# A nanobody against an Apiospora VOC domain-containing protein

An aspartate sits beside a glycine in a loop of the target, a VOC domain-containing protein from Apiospora. Together they offer a negative charge and an accessible stretch of backbone, with another acidic loop and a helix nearby. All structures and binding changes described here are computed predictions, not experimental observations.

Target sequence: MSSSSGNSSSSIAKVRSLDHLVLTVQNLQASVRFYESVLGMRHTTFSSGEGDSKTERHALVFGNQKINLHVKGREFEPKARRAQPGSADLCFLVDEDVEMVAARLRNQRADVEALEGGGVVDRTGARSKLRSVYVRDPDGNLVELSNEVGDSEMGGIKDVPGMEEVPVNPS

Starting nanobody: QVQLVESGGGLVQPGRSLRLSCAASGYTLSRKIGAWYRQAPGKQRELVASIGRVGSLYYADSVKGRFTISRDNGKNTVYLQMNSLKPEDTAVYYCNVGAGRYWGQGTQVTVSS

In silico complex, binder last:
Amino acid sequence: MSSSSGNSSSSIAKVRSLDHLVLTVQNLQASVRFYESVLGMRHTTFSSGEGDSKTERHALVFGNQKINLHVKGREFEPKARRAQPGSADLCFLVDEDVEMVAARLRNQRADVEALEGGGVVDRTGARSKLRSVYVRDPDGNLVELSNEVGDSEMGGIKDVPGMEEVPVNPS
Amino acid sequence: QVQLVESGGGLVQPGRSLRLSCAASGYTLSRKIGAWYRQAPGKQRELVASIGRVGSLYYADSVKGRFTISRDNGKNTVYLQMNSLKPEDTAVYYCNVGAGRYWGQGTQVTVSS
Repeated sequence: MSSSSGNSSSSIAKVRSLDHLVLTVQNLQASVRFYESVLGMRHTTFSSGEGDSKTERHALVFGNQKINLHVKGREFEPKARRAQPGSADLCFLVDEDVEMVAARLRNQRADVEALEGGGVVDRTGARSKLRSVYVRDPDGNLVELSNEVGDSEMGGIKDVPGMEEVPVNPS
Repeated sequence: QVQLVESGGGLVQPGRSLRLSCAASGYTLSRKIGAWYRQAPGKQRELVASIGRVGSLYYADSVKGRFTISRDNGKNTVYLQMNSLKPEDTAVYYCNVGAGRYWGQGTQVTVSS
């Protein structure tokens, strides 16, 4: 019997995943250098728009995801109402032991601002507890680099059979 | 239930080699972080070597060029090959998997003439 339990949802839509986000940056090349060298992301460019209004756009690619970059004051519309550099707090899962990440930051990138003296700290993540190192990017965004305690298989979102759903409160 | 069985420690003379093994059961090591730590008397535990989820390698400066971490997925085992051992390598060595969650009980390595 095919279940129509989707019709019992009290929300307008049921979000499946985050496809991408946008960071507003003060200096494009500084951000690109940071995310490539510290987080191992890949900078890509692509054209958008039609005809004579085509423009070059920028993204950072990692795994099966991307972050689009907009330069402050030259953002593409539509955009966040308060698009500002430095307003993000982001957590990334990394393939390496975060103790190694912390050591490499201290030894090779002491210029990168690290919190908690560059140490590894315990946190709560979306699927599990985390062990994390915190840094700031060039715009002062908070960037958390983490391992999941237990080191769960990273098969993508579809290998997490649903994060805990919060019941919808109609009032 | 996860168990880590460490072996390969002992007393050796300077310049000799040891190979530490950490066999895991109840936890699959393929594409997982593996690490070896050590703790000498009166010192804090320190990361010696780690192997990342996709095989990236790290070594503490004090062991670089002498120690090699590896992972054998068929045997579900992480190894630490320790060559050219020095008295300052004397410590209890701990296997860690699960990014801090699972720890072995430790194996003593003593380098002394």

Residues are numbered sequentially along each chain, without an antibody numbering scheme. Each variant is built on the running best, initially the starting nanobody, and compared with it.

## The acidic loops and the helix

I33K/Y58W is predicted to impair binding severely. In the starting nanobody, Ile33 of CDR1 rests against the target's Asp97 and Asn147 and hydrogen-bonds to Asp151 through its backbone, while Tyr58 of CDR2 lies against the target's helical Met100. The variant has no reliable pose. Lysine might seem suited to the aspartates, but it gives up isoleucine's compact shape, and tryptophan needs more room than tyrosine. Either could be responsible.

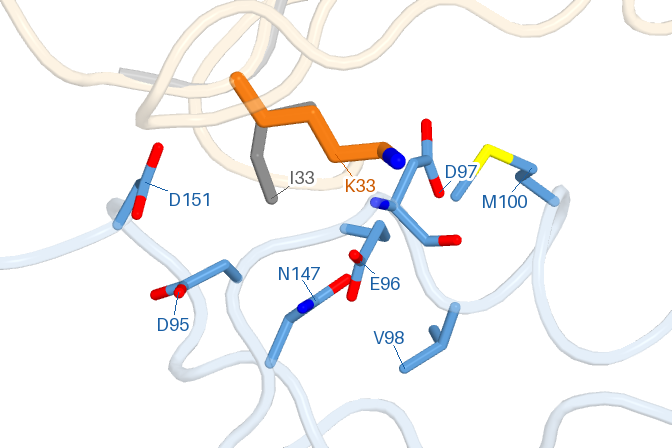
I33K laid onto the earlier pose near target Asp97, Asn147 and Asp151, with the old side chain gray, the new one orange and target residues blue. The close-ups each come from a single predicted structure, whose polar contacts are dashed; only those that persist from model to model count as bonds in the text.

With S50N/R101P, computed binding drops sharply. Ser50 in CDR2 only grazes the target's Asp97 and Met100, whereas Arg101 in CDR3 lies along its Val149 and Gly150. The model cannot place this variant with confidence. Proline removes a long contacting side chain and constrains the backbone, which may disturb CDR3, though the larger asparagine could also contribute.

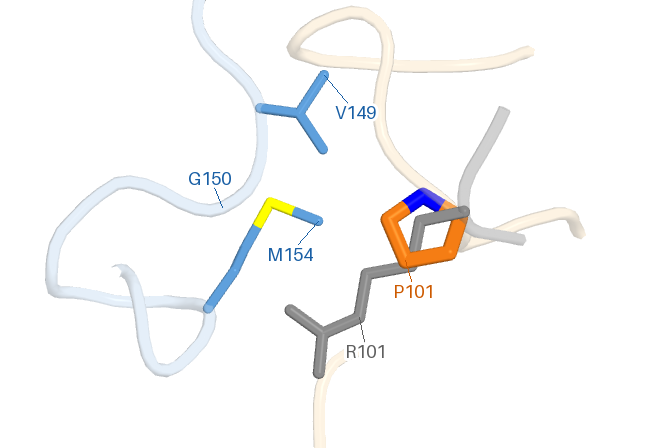
R101P beside target Val149, Gly150 and Met154.

Y58F/G98E underperforms badly in silico. Phenylalanine retains the ring that meets the target's Met100, losing only a hydroxyl. Gly98 in CDR3 makes a backbone-to-backbone hydrogen bond with the target's Gly150, and glutamate would add bulk and negative charge near Asp151. That makes G98E the likelier cause, but the substitutions are not separated and no dependable pose emerges.

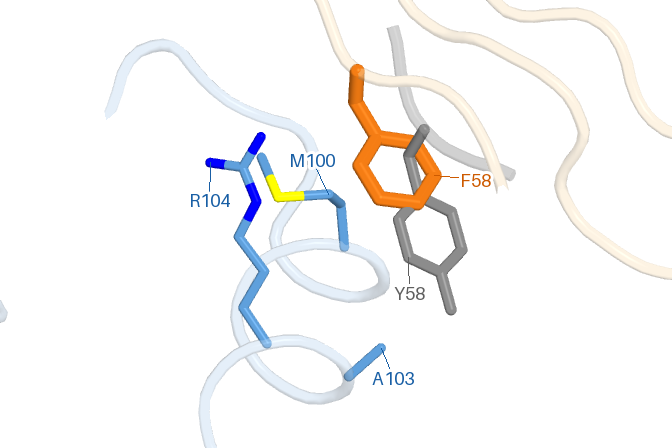
Y58F near target Met100, Ala103 and Arg104.

V54S/Y58N is predicted to improve binding greatly. In CDR2, Val54 had only brushed the target's Asp95, while Ser54 hydrogen-bonds to it through both side chain and backbone. Asn58 preserves the contact with the target's Met100 and also reaches Arg104, forming a hydrogen bond. Elsewhere, the binder's Lys32 gains contact with the target's Glu153. Both smaller, polar side chains appear well matched to their charged neighbors, although the credit cannot be divided. This variant becomes the running best.

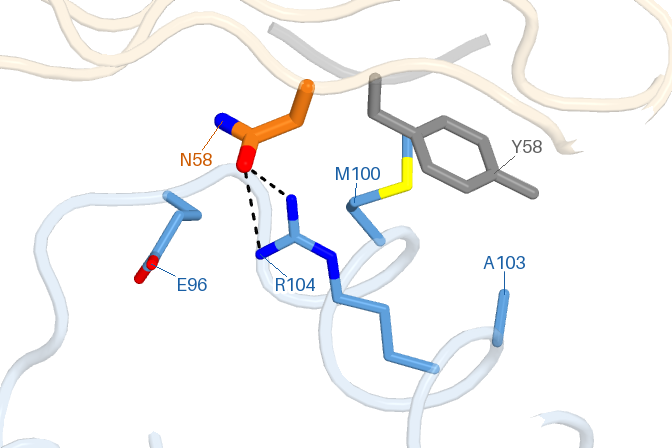
Y58N among target Glu96, Met100, Ala103 and Arg104.

## CDR3 and the edges of the site

Computed binding goes up with R31G/G100W. In CDR1, Arg31 had formed a salt bridge with the target's Glu153. Gly31 makes no lasting contact, and the neighboring Lys32 loses touch with Glu153 too. In CDR3, Gly100 had scarcely reached the target's Arg131, but Trp100 settles against both Arg131 and Glu99. A broad aromatic ring can cover the aliphatic portions of such charged side chains, which plausibly outweighs the lost salt bridge. Both substitutions join V54S/Y58N in the running best.

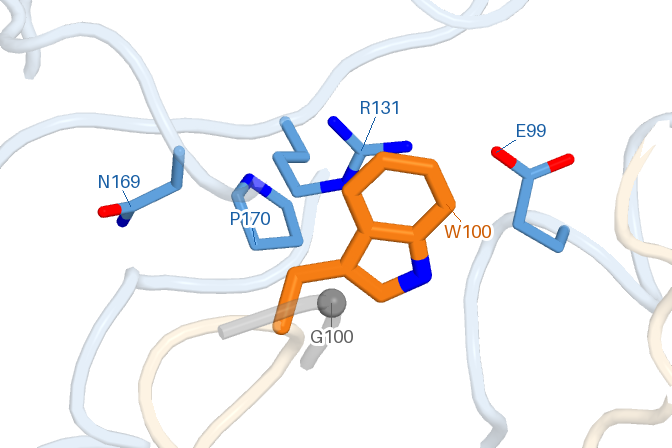
G100W near target Glu99, Arg131 and Pro170.

G52L/R53K is expected to hurt considerably. Gly52 in CDR2 lies just within reach of the target's Asp95 and Glu96. Arg53 links the two acidic loops, hydrogen-bonding to the target's Asp95 through its backbone and forming a salt bridge with Asp151. The variant finds no convincing placement. Leucine may crowd the loop, while lysine keeps the charge but lacks arginine's reach and flat hydrogen-bonding group.

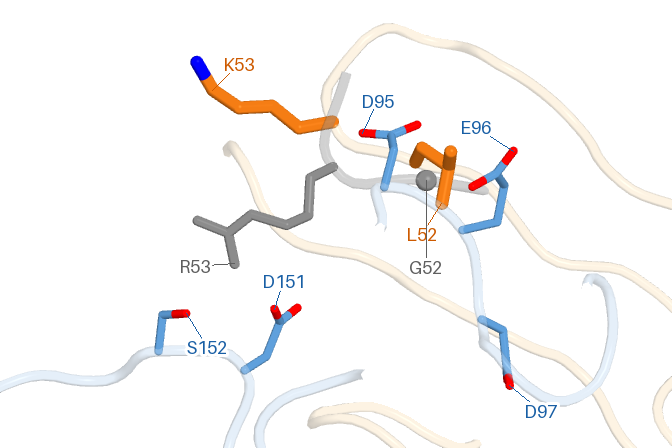
G52L/R53K laid onto the earlier pose near target Asp95, Glu96 and Asp151.

Predicted binding is greatly reduced by S54N/W100R. Asn54 still touches and hydrogen-bonds to the target's Asp95, but the backbone bond made by Ser54 disappears. Arg100 forms a salt bridge with the target's Glu99, yet also brings positive charge close to Arg131, where tryptophan had made a neutral contact.

The changes spread further. The binder's Tyr37, in the framework, loses its hydrogen bond to the target's Asp97 and its contact with Glu99. The binder's Ile33 shifts its packing from Asp151 to Asn147, and its Arg53 gains packing against Asp95. Repulsion and lost hydrogen bonds may together outweigh the new salt bridge, so the running best keeps Ser54 and Trp100.

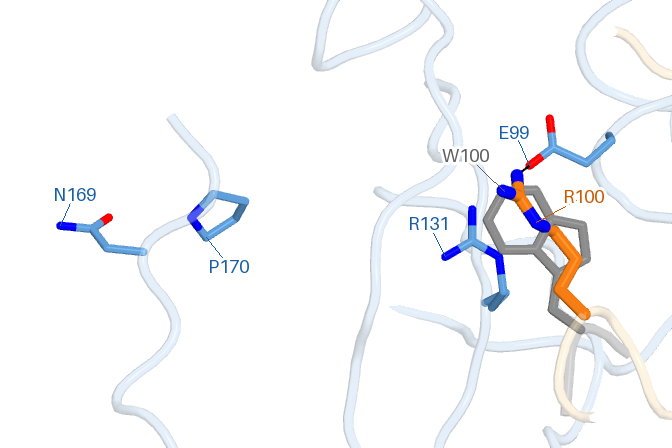
W100R near target Glu99, Arg131 and Pro170.

## Around the target's Asp95 and Asp151

K32R/S54R is predicted to weaken binding substantially. Lys32 in CDR1 leans on the target's Asp151, and Ser54 holds Asp95 through short-range hydrogen bonds. Arginine would complement either charge, but the model gives no trustworthy complex. One possibility is that its bulky end cannot fit where these side chains sit.

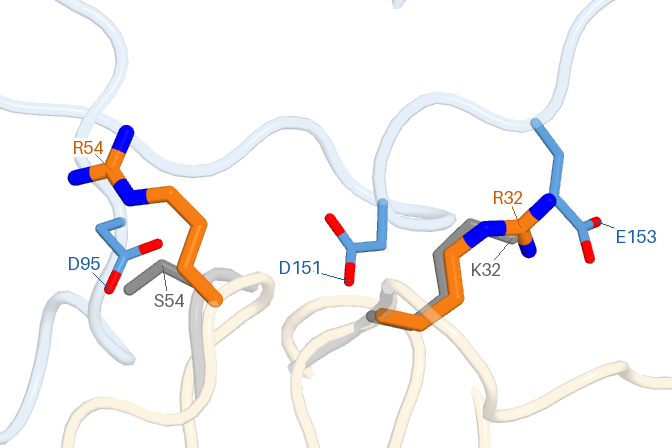
K32R/S54R laid onto the earlier pose near target Asp95, Asp151 and Glu153.

Y27V/S56K underperforms the running best in silico. Tyr27 in CDR1 had hydrogen-bonded to the backbone of the target's Gly150, whereas the short, nonpolar Val27 makes no persistent contact. In CDR2, replacing Ser56 with lysine trades a hydrogen bond to the target's Asp95 for a salt bridge with Glu96. The binder's Lys32 also gains a salt bridge with Glu153, and its Ile33 shifts packing from Asp151 to Asn147. The added charge pairs apparently do not repay what is lost, perhaps because exposed salt bridges compete with water.

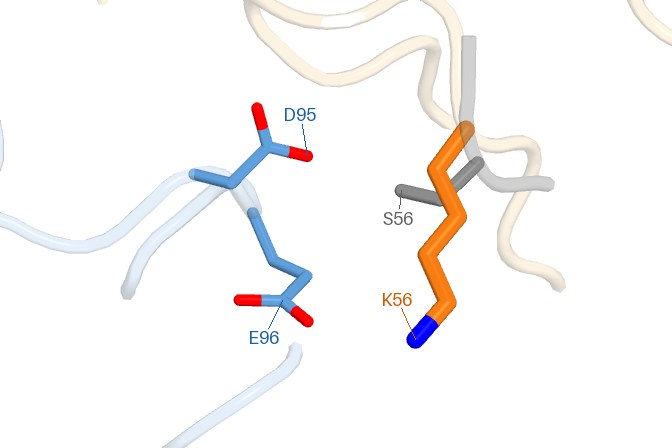
S56K beside target Asp95 and Glu96.

## Facing the target's Asp97 and Met100

For I33S/Y59I, computed binding falls steeply. In the running best, Ile33 contacts the target's Asp97 and Asp151 and retains its backbone hydrogen bond to the latter. Tyr59 in CDR2 hardly meets the target's Met100. The variant's pose is uncertain. Serine could leave a gap between the acidic loops, while replacing Tyr59 might affect the nanobody's own structure.

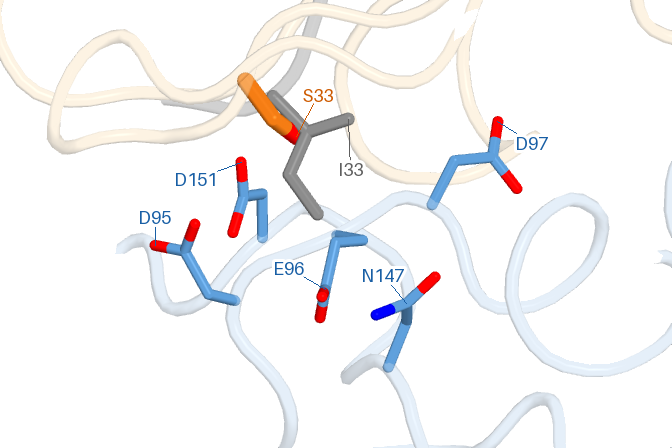
I33S laid onto the earlier pose near target Asp97, Asn147 and Asp151.

S50L/G52Y is expected to hurt binding markedly. Both original CDR2 residues are small and make only glancing contacts, Ser50 with the target's Asp97 and Met100, and Gly52 with Asp95 and Glu96. No credible pose is found with the larger replacements. Light contact need not mean spare room, and leucine and tyrosine may obstruct the approach to the acidic loop.

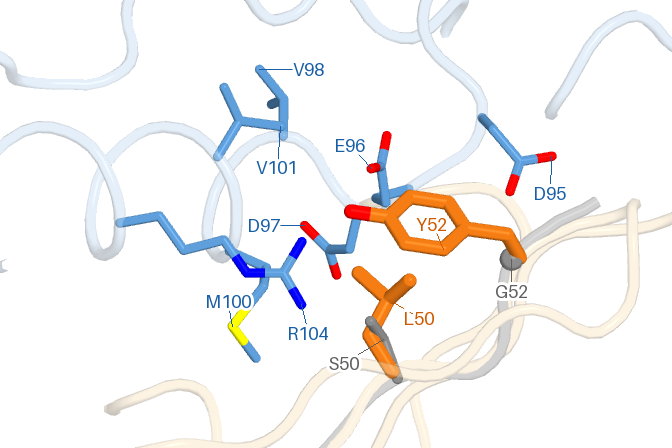
S50L/G52Y laid onto the earlier pose near target Asp95, Glu96, Asp97 and Met100.

S50G/Y59L is predicted to impair binding heavily. Ser50 and Tyr59 both lie at the fringe of the target's Met100, with Ser50 also near Asp97, and the variant cannot be placed reliably. These faint contacts do not explain the result. Since glycine removes bulk, crowding alone cannot account for all the outcomes involving position 50.

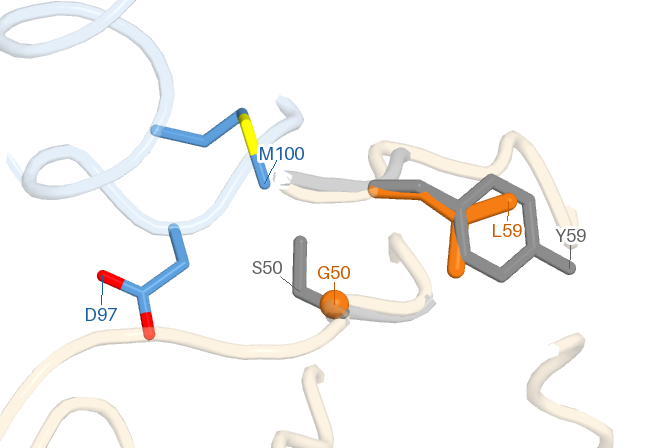
S50G/Y59L laid onto the earlier pose near target Asp97 and Met100.

## From the target's Asn147 to Asp151

With I33F/A99S, predicted binding is much reduced. Ile33 fits against the target's Asp97 and Asp151, and Ala99 in CDR3 touches Asn147 on a strand. Phenylalanine adds a rigid ring and serine makes a small nonpolar contact polar, leaving the pose unresolved. Charged, smaller and larger replacements for Ile33 all accompany large predicted losses, suggesting that its shape matters, though each comes with another substitution.

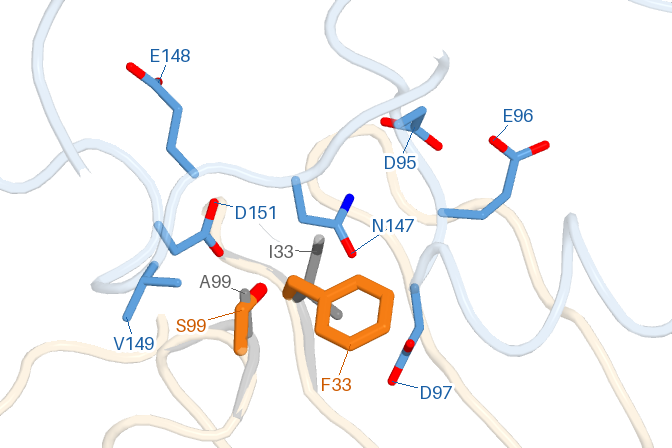
I33F/A99S laid onto the earlier pose near target Asp97, Asn147 and Asp151.

Computed binding goes far down with S56N/G98K. Ser56 had hydrogen-bonded to the target's Asp95, and Gly98 to the backbone of Gly150. The model settles on no firm arrangement for the variant. Asparagine can still donate a hydrogen bond, but at a different reach. At position 98, both glutamate and lysine accompany large predicted losses, which points more toward limited space or backbone geometry than toward charge.

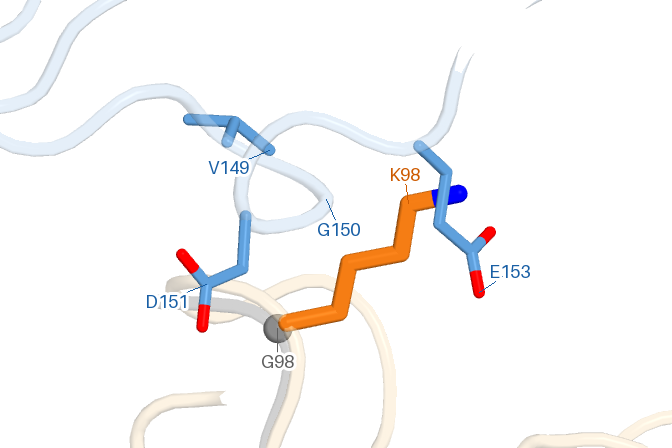
G98K laid onto the earlier pose near target Val149, Gly150 and Asp151.

Y27H/K32R underperforms by a wide margin in silico. Histidine is shorter than tyrosine and may not reach the backbone of the target's Gly150, while arginine changes the shape of the side chain lying against Asp151. With no dependable pose, neither explanation can be confirmed. Even substitutions that preserve aromatic character or charge can be costly in these predictions.

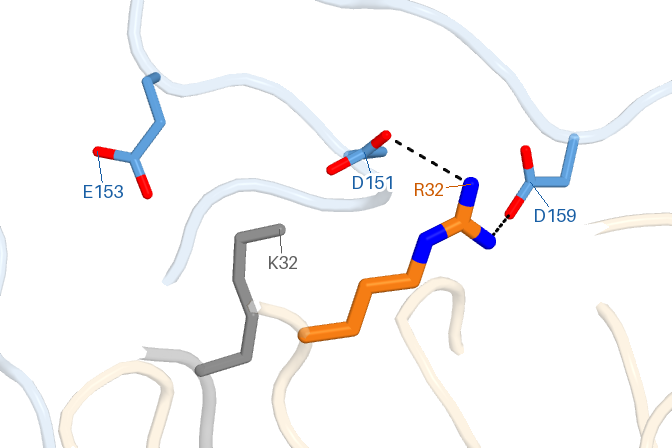
K32R near target Asp151, Glu153 and Asp159.

## The whole interface

The best design overall carries R31G/V54S/Y58N/G100W. Its predicted binding is far better than that of the starting nanobody, and its interface is modelled with confidence.

Final nanobody: QVQLVESGGGLVQPGRSLRLSCAASGYTLSGKIGAWYRQAPGKQRELVASIGRSGSLNYADSVKGRFTISRDNGKNTVYLQMNSLKPEDTAVYYCNVGAWRYWGQGTQVTVSS

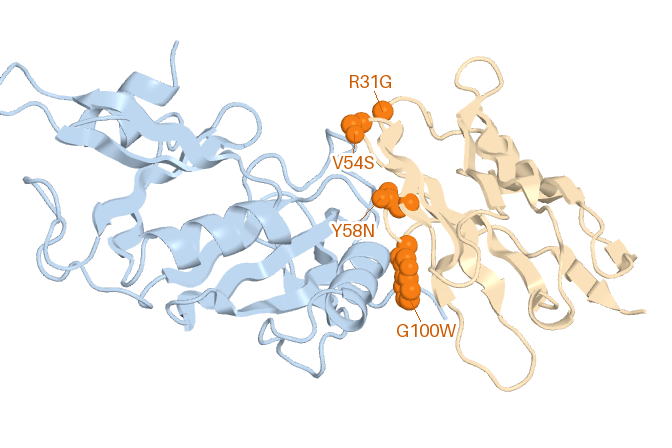
The final complex, with the target pale blue, the binder pale orange and side chains that differ from the start shown as orange spheres.

The predictions favor a binder that meets this acidic site with closely fitted hydrogen bonds. At the target's Asp95, they favor small polar side chains, Ser54 and Ser56, supported by the backbone of Arg53. The target's Asp151 takes a salt bridge from Arg53 and contacts from Lys32 and the compact, branched Ile33. Along the target's Asn147 to Gly150 stretch, the favored binder keeps Tyr27 and Gly98 for hydrogen bonds, with Ala99 and Arg101 for packing.

At the target's helix, the predictions favor a modest polar side chain, Asn58, beside Met100 and Arg104, and a large neutral aromatic, Trp100, across Glu99 and Arg131. The binder's framework adds Tyr37 and Leu47 around the target's Asp97 and Glu99, and Trp103 against Pro170.

Although the substitutions are only tested in pairs, the predictions argue against adding bulk at binder positions 52 and 98, reshaping Ile33, replacing Ser50 or placing positive charge beside the target's Arg131. They also disfavor adding lysine or arginine simply because the target is acidic, especially where that displaces an existing hydrogen bond.